# Substitutions in a minibinder against the HslVU peptidase subunit

The target is the peptidase subunit of the ATP-dependent protease HslVU from *Lactobacillus iners*.

Target sequence: MTTICAVRHKGKIAIAGDGQVTLGEKVIAKSTAKKVRRIYHNQVVVGFAGGVADAVSLQDMLEGKLETYSGDLRRSTVEMAQGWRKDPTLAKLQAMMIAFNDKDLLLISGNGEVLEPDEDVVAIGSGGNYAQAAALAMIRHSSDMDACDIAKEAVLIAAGIDVFTDDKITSDEI

Starting binder sequence: SPARYDTVEELRRAAEEKAREEGADLAYIYGRNEGDPWWQLLGYYDRETRTFRLLDFDPNYIIRLVMRN

Folding the sequences together gives this model.
Amino acid sequence: MTTICAVRHKGKIAIAGDGQVTLGEKVIAKSTAKKVRRIYHNQVVVGFAGGVADAVSLQDMLEGKLETYSGDLRRSTVEMAQGWRKDPTLAKLQAMMIAFNDKDLLLISGNGEVLEPDEDVVAIGSGGNYAQAAALAMIRHSSDMDACDIAKEAVLIAAGIDVFTDDKITSDEI
Amino acid sequence: SPARYDTVEELRRAAEEKAREEGADLAYIYGRNEGDPWWQLLGYYDRETRTFRLLDFDPNYIIRLVMRN
Repeated sequence: MTTICAVRHKGKIAIAGDGQVTLGEKVIAKSTAKKVRRIYHNQVVVGFAGGVADAVSLQDMLEGKLETYSGDLRRSTVEMAQGWRKDPTLAKLQAMMIAFNDKDLLLISGNGEVLEPDEDVVAIGSGGNYAQAAALAMIRHSSDMDACDIAKEAVLIAAGIDVFTDDKITSDEI
Repeated sequence: SPARYDTVEELRRAAEEKAREEGADLAYIYGRNEGDPWWQLLGYYDRETRTFRLLDFDPNYIIRLVMRN
């Protein structure tokens, strides 16, 4: 289970995620998993929720499209989602992905939908709704926090509520 | 300006025409149901290759076209 939160704030986009991996519902397999990664010449940041093998497959597909379309994130995610929807093997994936560069922040849902939020927050995973609410409140009311501070604190708040979210935070920002 | 389209062909023509009129390399196609807080990035039109990609269509979508050079 996982909590990933991405925030657009003060001209930056940041993401944070917890480190917990579980086997089934009861066994902690890893407490330091890195759920946030850079791809495509360090120009694109991705965060995953779902099965690890599924996440790797989606990351590889997106990176291939980014190479094909010269780093155009919007176009690359559309092409990835089209391939996802058409491939019966991939249509069974149970992963969600957040992807961003210096301009665009996108969510690719488990249905292969590509979503762009009106709001400055995107959060996914078992604790996603908790992180979403926390990040929105901090954006609206905290004058001193930057995007990375907000994303990390949002995941930490979710960790106090969601039993499947730990407090071993990985983060990145552009 | 956002609009509704009855058919994919009407949407295709609108994307092509707006990209041509504005001299844009790409027209991104966003859609949502009225009241939804999120836009779906449904697809795009590439003017150079004349490629039209559309992941989904519903006549009830409010469509927003976003041009890129």

All structures here are computed, and every effect on binding is a prediction drawn from them rather than a measurement.

## Tyr28→Asn and Gly43→Phe

With Tyr28→Asn and Gly43→Phe in the binder, affinity will probably fall far below that of the starting design, which remains the running best. Tyr28 hydrogen-bonds to target Asp72 and rests against Arg74, while Gly43 grazes target Val78. The variant cannot be placed reliably. Asparagine may be too short, or phenylalanine too bulky beside the target helix.

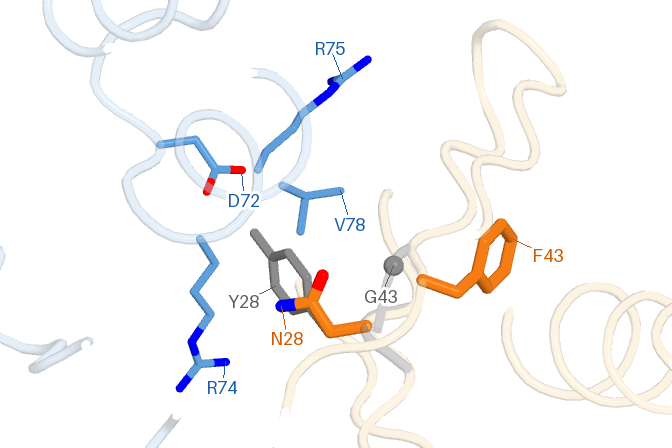
Tyr28→Asn and Gly43→Phe overlaid on the earlier pose, with old side chains gray, new ones orange, and target Asp72, Arg74 and Val78 blue. In every panel, a dashed line is a polar contact in that particular model; the discussion ignores those that don't recur across predictions.

## Arg32→Lys and Trp39→Tyr

Next to the running best, the Arg32→Lys, Trp39→Tyr variant is predicted to bind worse. Target Asp118 loses both its salt bridge to Arg32 and its hydrogen bond to Trp39, although Tyr39 keeps the backbone pairing with target Glu116. Conserving charge and aromaticity apparently does not conserve the geometry that reaches Asp118.

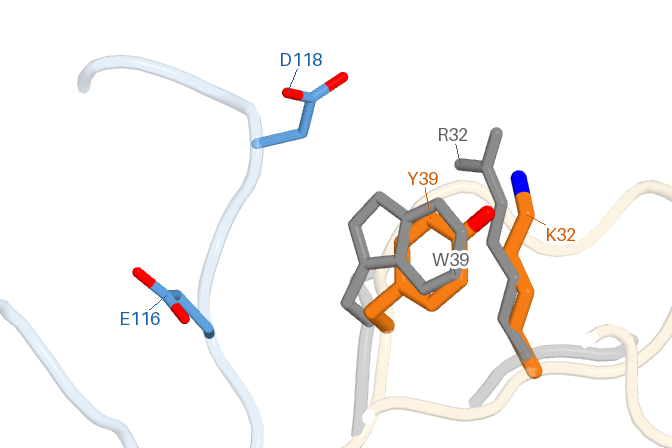
Arg32→Lys and Trp39→Tyr beside target Glu116 and Asp118.

## Pro37→His and Trp38→Gln

In the Pro37→His, Trp38→Gln mutant, predicted binding is roughly preserved, and the running best stands. Either residue at 37 only brushes target Asp118. Trp38 covers target Leu107, Leu115, Pro117 and Val122, whereas glutamine makes glancing contacts, and binder Arg32 also loses its salt bridge. The contacts do not explain why these losses are tolerated.

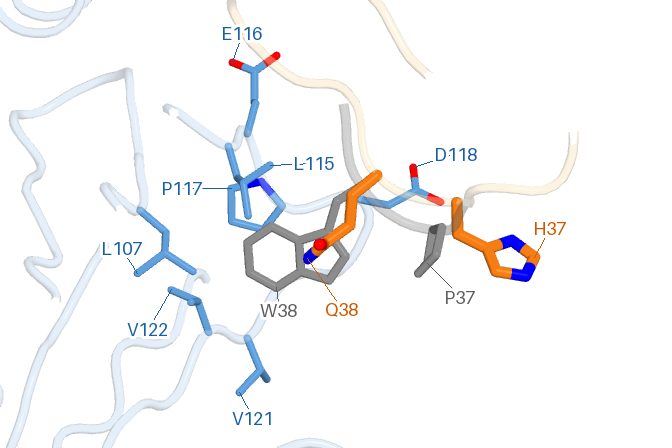
Pro37→His and Trp38→Gln with target Leu107, Leu115, Pro117, Asp118 and Val122.

## Arg32→Tyr and Gln40→His

Engineered into the running best, Arg32→Tyr and Gln40→His leave modelled binding about level and are not kept. Tyrosine gives up the salt bridge to target Asp118, while histidine lies against target Leu115 as glutamine does. The bridge may be dispensable here, or histidine may compensate.

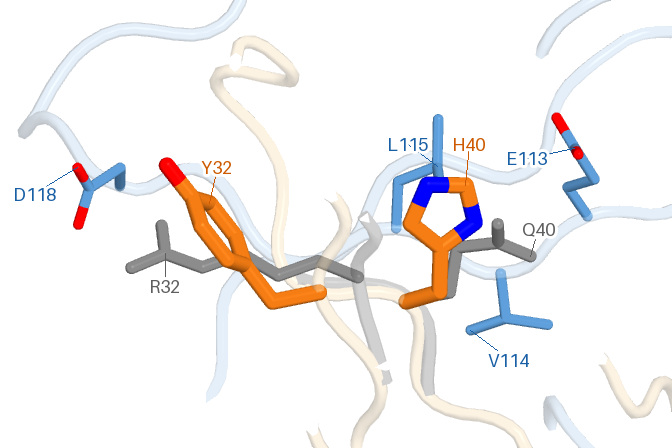
Arg32→Tyr and Gln40→His near target Leu115 and Asp118.

## Trp39→Asn and Gln40→Met

For Trp39→Asn with Gln40→Met, the prediction is that binding holds, leaving the running best unchanged. Asn39 reproduces tryptophan's backbone pairing with target Glu116 and its hydrogen bond to Asp118, and Met40 still meets target Leu115. Hydrogen bonding may therefore matter more than ring size at 39.

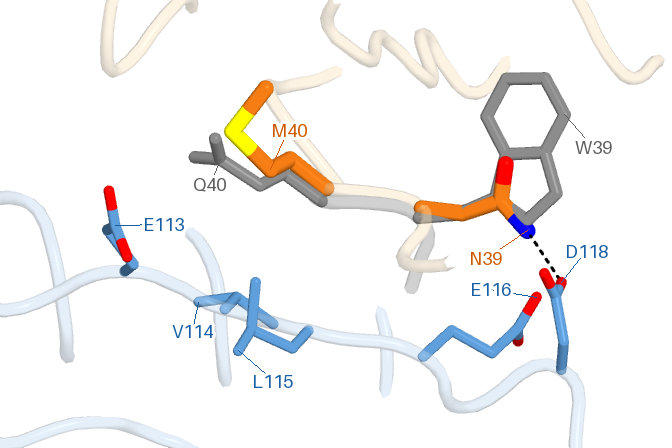
Trp39→Asn and Gln40→Met along target Leu115, Glu116 and Asp118.

## Tyr28→His and Tyr30→Trp

With Tyr28→His and Tyr30→Trp, affinity will probably drop sharply, and both are discarded. In the running best, Tyr28 hydrogen-bonds to target Asp72, and Tyr30 to target Arg74 and Glu116. The variant has no dependable binding mode, perhaps because neither new ring places a polar group where the tyrosine hydroxyl sits.

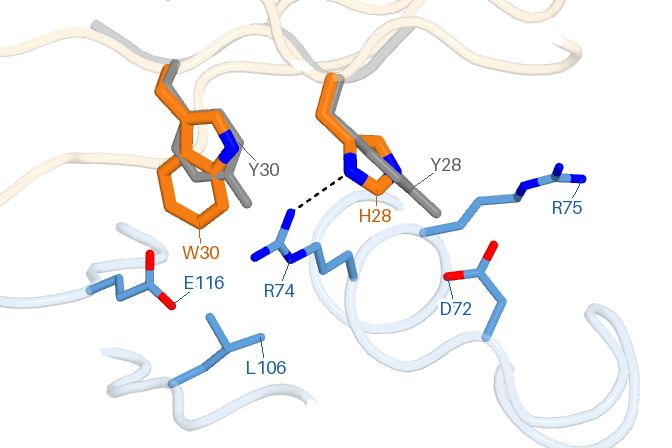
Tyr28→His and Tyr30→Trp among target Asp72, Arg74 and Glu116.

## Tyr28→Lys and Arg53→Leu

Compared with the running best, the Tyr28→Lys, Arg53→Leu variant is predicted to bind far worse and is dropped. Its position on the target is uncertain. Leucine cannot make Arg53's salt bridge to target Glu79 or hydrogen bond to Gln82, and Lys28 would bring a positive charge near target Arg74. The recurring failure of Tyr28 replacements casts suspicion on that position.

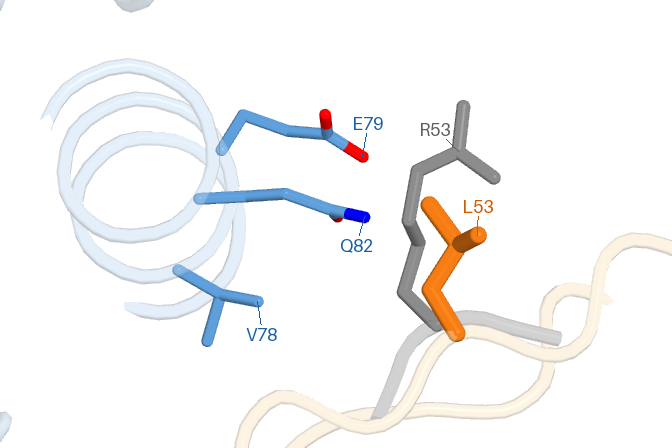
Arg53→Leu overlaid on the earlier pose, by target Val78, Glu79 and Gln82.

## Gln40→Lys and Arg53→Phe

In the Gln40→Lys, Arg53→Phe mutant, predicted binding is enhanced, and this becomes the running best. Lys40 keeps the contact with target Leu115 and adds packing and a salt bridge with Glu113. Phe53 gives up arginine's polar bonds but lies across target Val78, Glu79 and Gln82. Binder Leu55 loses its backbone hydrogen bond to target Arg85. The new charge pair, the nonpolar cover on Val78, or both may outweigh these losses.

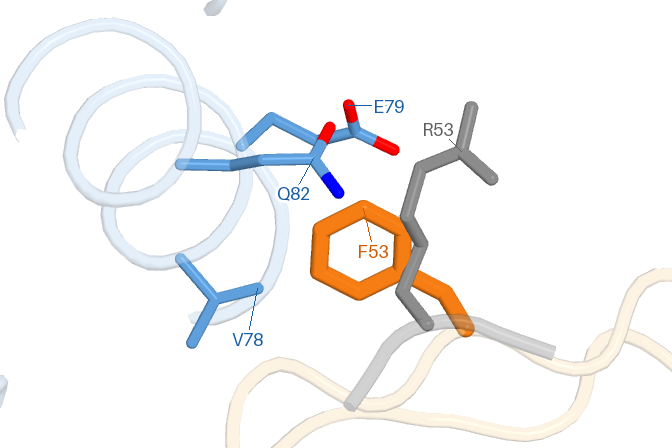
Arg53→Phe against target Val78, Glu79 and Gln82.

## Leu26→Ile and Phe53→Leu

Introduced into the new running best, Leu26→Ile and Phe53→Leu roughly preserve computed binding and are not adopted. Leu26 rests on target Arg75, which isoleucine only skims. Leu53 meets the same three helix residues as phenylalanine, suggesting that a ring is unnecessary there.

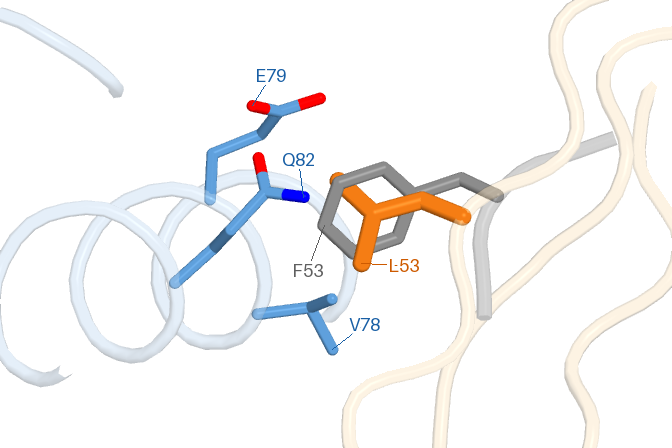
Phe53→Leu beside target Val78, Glu79 and Gln82.

## Arg32→Tyr and Pro37→Ala

For Arg32→Tyr with Pro37→Ala, predicted binding worsens, so neither is kept. The salt bridge to target Asp118 disappears again, while alanine, like proline, scarcely reaches that residue. Since Arg32→Tyr is tolerated alongside Gln40→His, the cost may reflect a more flexible loop or the different background.

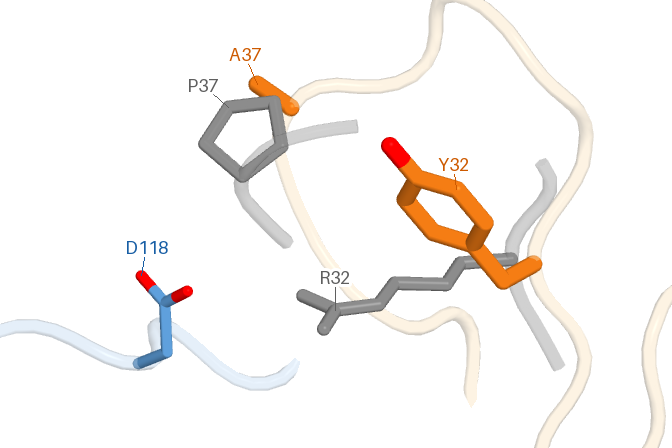
Arg32→Tyr and Pro37→Ala around target Asp118.

## Leu41→Thr and Arg68→Asp

With Leu41→Thr and Arg68→Asp, affinity is expected to fall steeply, and the running best stands. Leu41 nestles among target Arg74, Val78 and Val114 and pairs with the Val114 backbone, while Arg68 forms a salt bridge with target Asp72. No trustworthy complex emerges for the variant. Threonine may underfill the site, and aspartate may repel Asp72.

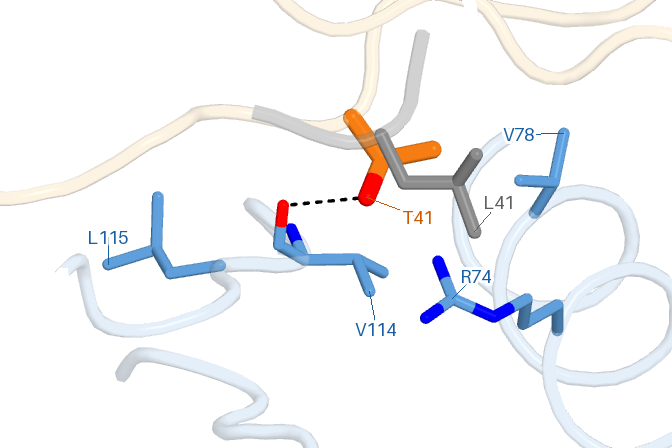
Leu41→Thr among target Arg74, Val78 and Val114.

## Pro37→Leu and Leu41→Met

Next to the running best, the Pro37→Leu, Leu41→Met variant is predicted to bind far worse and is set aside. Both new residues keep their predecessors' contacts, although binder Tyr28 no longer leans on target Asp72. This hardly explains so large a loss. Leucine's branched shape at 41 or proline's rigidity at 37 may matter.

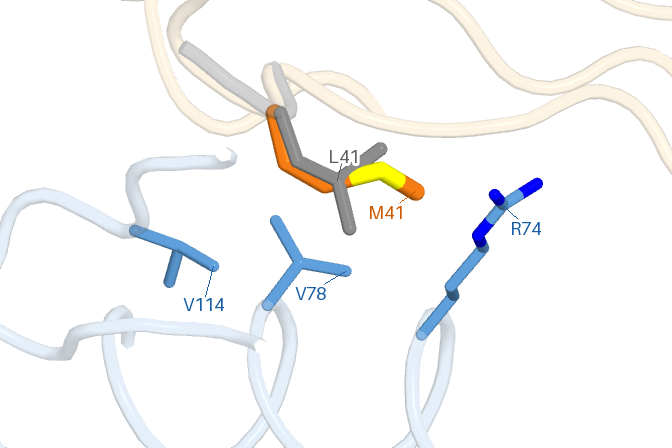
Leu41→Met with target Arg74, Val78 and Val114.

## Trp38→Phe and Leu41→Ala

In the Trp38→Phe, Leu41→Ala mutant, predicted binding is greatly diminished, and the pair is rejected. Trp38 covers target Leu107, Leu115 and Pro117 in the running best, but the variant cannot be positioned with confidence. Given the earlier tolerance of glutamine at 38, the likelier cause is the gap alanine would leave beside target Val78 and Val114.

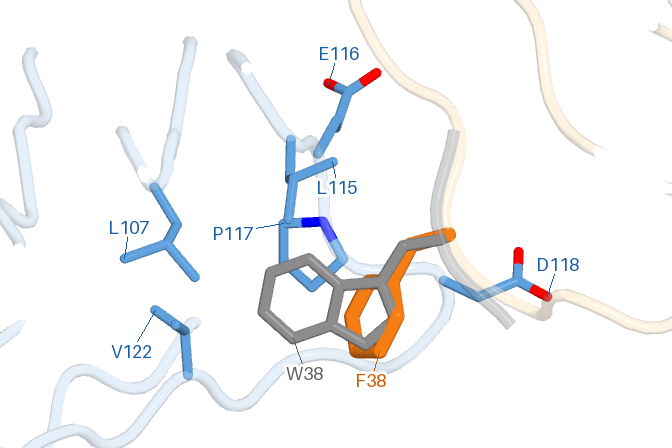
Trp38→Phe overlaid on the earlier pose, near target Leu107, Leu115 and Pro117.

## Phe53→Asn and Arg68→Lys

Built into the running best, Phe53→Asn and Arg68→Lys leave predicted binding much the same and are not carried forward. Asn53 trades packing for hydrogen bonds to target Glu79 and Gln82, and Lys68 keeps the bridge to target Asp72 without crowding the positive Arg75. Binder Leu55 regains its bond to target Arg85. These changes plausibly offset the missing ring.

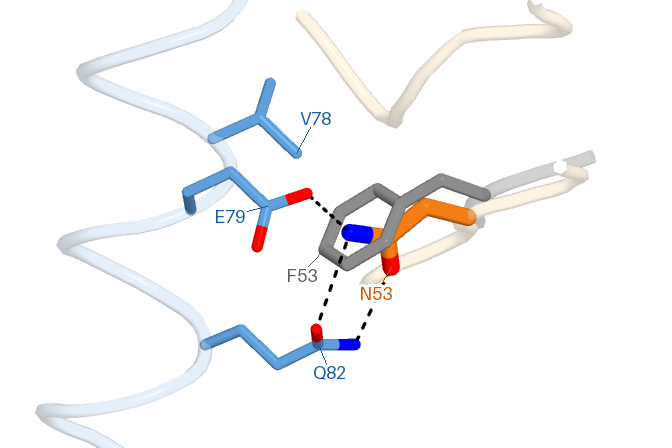
Phe53→Asn facing target Val78, Glu79 and Gln82.

## Trp39→Glu and Phe53→Glu

For Trp39→Glu with Phe53→Glu, modelled binding worsens, and both are dropped. Glu39 keeps the backbone pairing with target Glu116 but brings two negative charges together. Glu53 loses phenylalanine's packing and hydrogen-bonds to target Gln82, yet sits near Glu79. Repulsion at either site is a reasonable explanation.

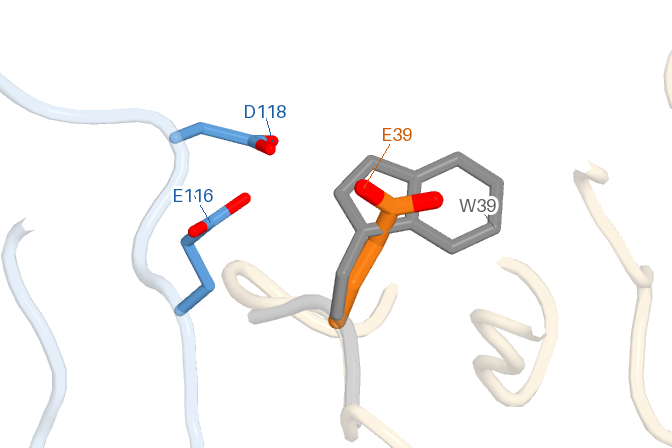
Trp39→Glu beside target Glu116 and Asp118.

## Lys40→Tyr and Phe53→Leu

With Lys40→Tyr and Phe53→Leu, affinity will probably increase, and the variant becomes the running best. Tyr40 loses lysine's salt bridge but still lies against target Glu113 and Leu115, while Leu53 keeps target Val78 and Gln82 and releases Glu79. Target Arg85 gains a hydrogen bond from the backbone of binder Leu55 and a salt bridge with binder Asp56. The level result with Leu53 earlier hints that tyrosine's broad ring contributes, though neither substitution is tested alone.

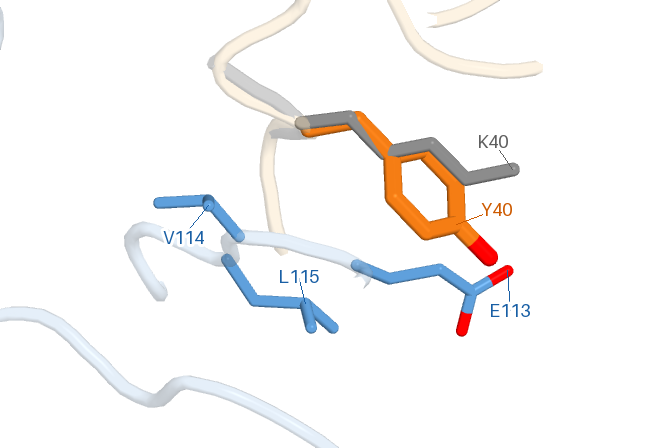
Lys40→Tyr over target Glu113, Val114 and Leu115.

## Pro37→Gln and Trp39→His

Against this running best, the Pro37→Gln, Trp39→His variant is predicted to bind far worse and is discarded. By now the Pro37 backbone hydrogen-bonds to that of target Asp118, extending the pairing between Trp39 and target Glu116. The variant finds no convincing placement. Because these are main-chain bonds, the substitutions may act by reshaping the loop and strand.

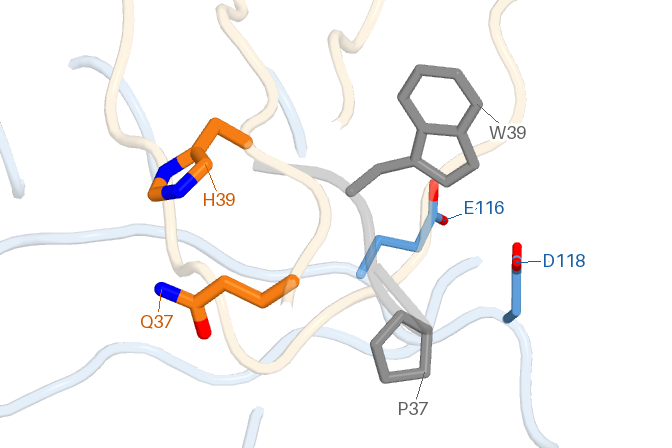
Pro37→Gln and Trp39→His overlaid on the earlier pose, with target Glu116 and Asp118.

## Tyr28→Phe and Leu55→Tyr

In the Tyr28→Phe, Leu55→Tyr mutant, computed binding is severely diminished, and neither substitution is kept. Phe28 rests on target Arg74 and Arg75 but lacks the hydroxyl that bonds to Asp72. Tyr55 leaves target Val78 and loses the backbone bond to Arg85, reaching Glu113 and hydrogen-bonding to the Val114 backbone instead. Binder Asp56 also ends up near the like-charged target Glu113. Either substitution could be responsible.

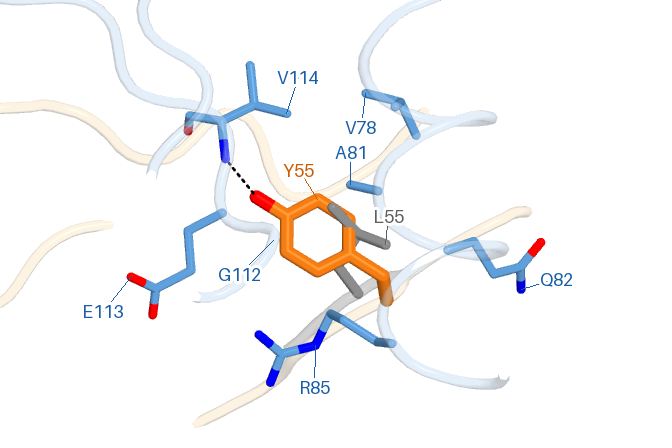
Leu55→Tyr amid target Val78, Ala81, Gln82, Arg85, Glu113 and Val114.

## The final design and what the target favors

The best design overall carries Gln40→Tyr and Arg53→Leu relative to the start. It is predicted to bind better than the starting design, through a confidently modelled interface.

Final binder sequence: SPARYDTVEELRRAAEEKAREEGADLAYIYGRNEGDPWWYLLGYYDRETRTFLLLDFDPNYIIRLVMRN

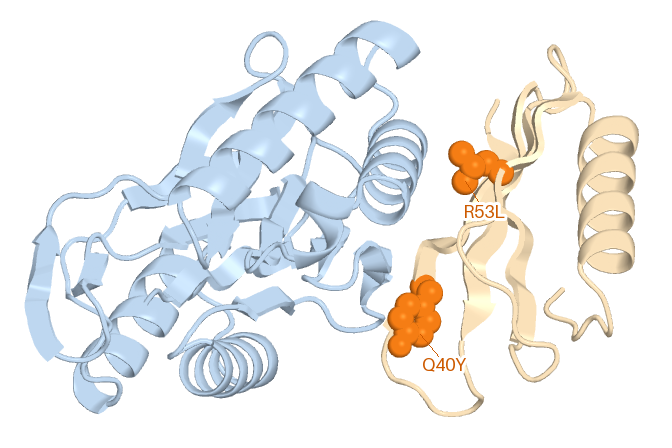
The final complex, with the target pale blue, the binder pale orange, and the changed side chains Tyr40 and Leu53 as orange spheres.

The predictions favor a binder strand that pairs with the backbone of target Val114 and Glu116 through positions 41 and 39, with side chains covering the neighboring helix. Leucine at 41 and tyrosine at 28 appear to anchor this arrangement, since every variant replacing either fares far worse, although always with a second substitution. Binder Tyr30 and Leu55 seem worth keeping on thinner evidence, as does a positive charge at 68 facing target Asp72. Binder Tyr44 and Asp46 engage target Arg75 but remain untested.

Binder positions 40 and 53 offer room for gains. The favored combinations pair a side chain at 40 that spans target Glu113 and Leu115 with a nonpolar one at 53 that reaches target Val78. Position 38 can accept glutamine, whereas results at 32, 37 and 39 vary with the residue and the accompanying substitution. The predictions argue against shrinking or reshaping Leu41, removing the Tyr28 hydroxyl, and placing acidic side chains opposite target Asp72, Glu79 or Glu116.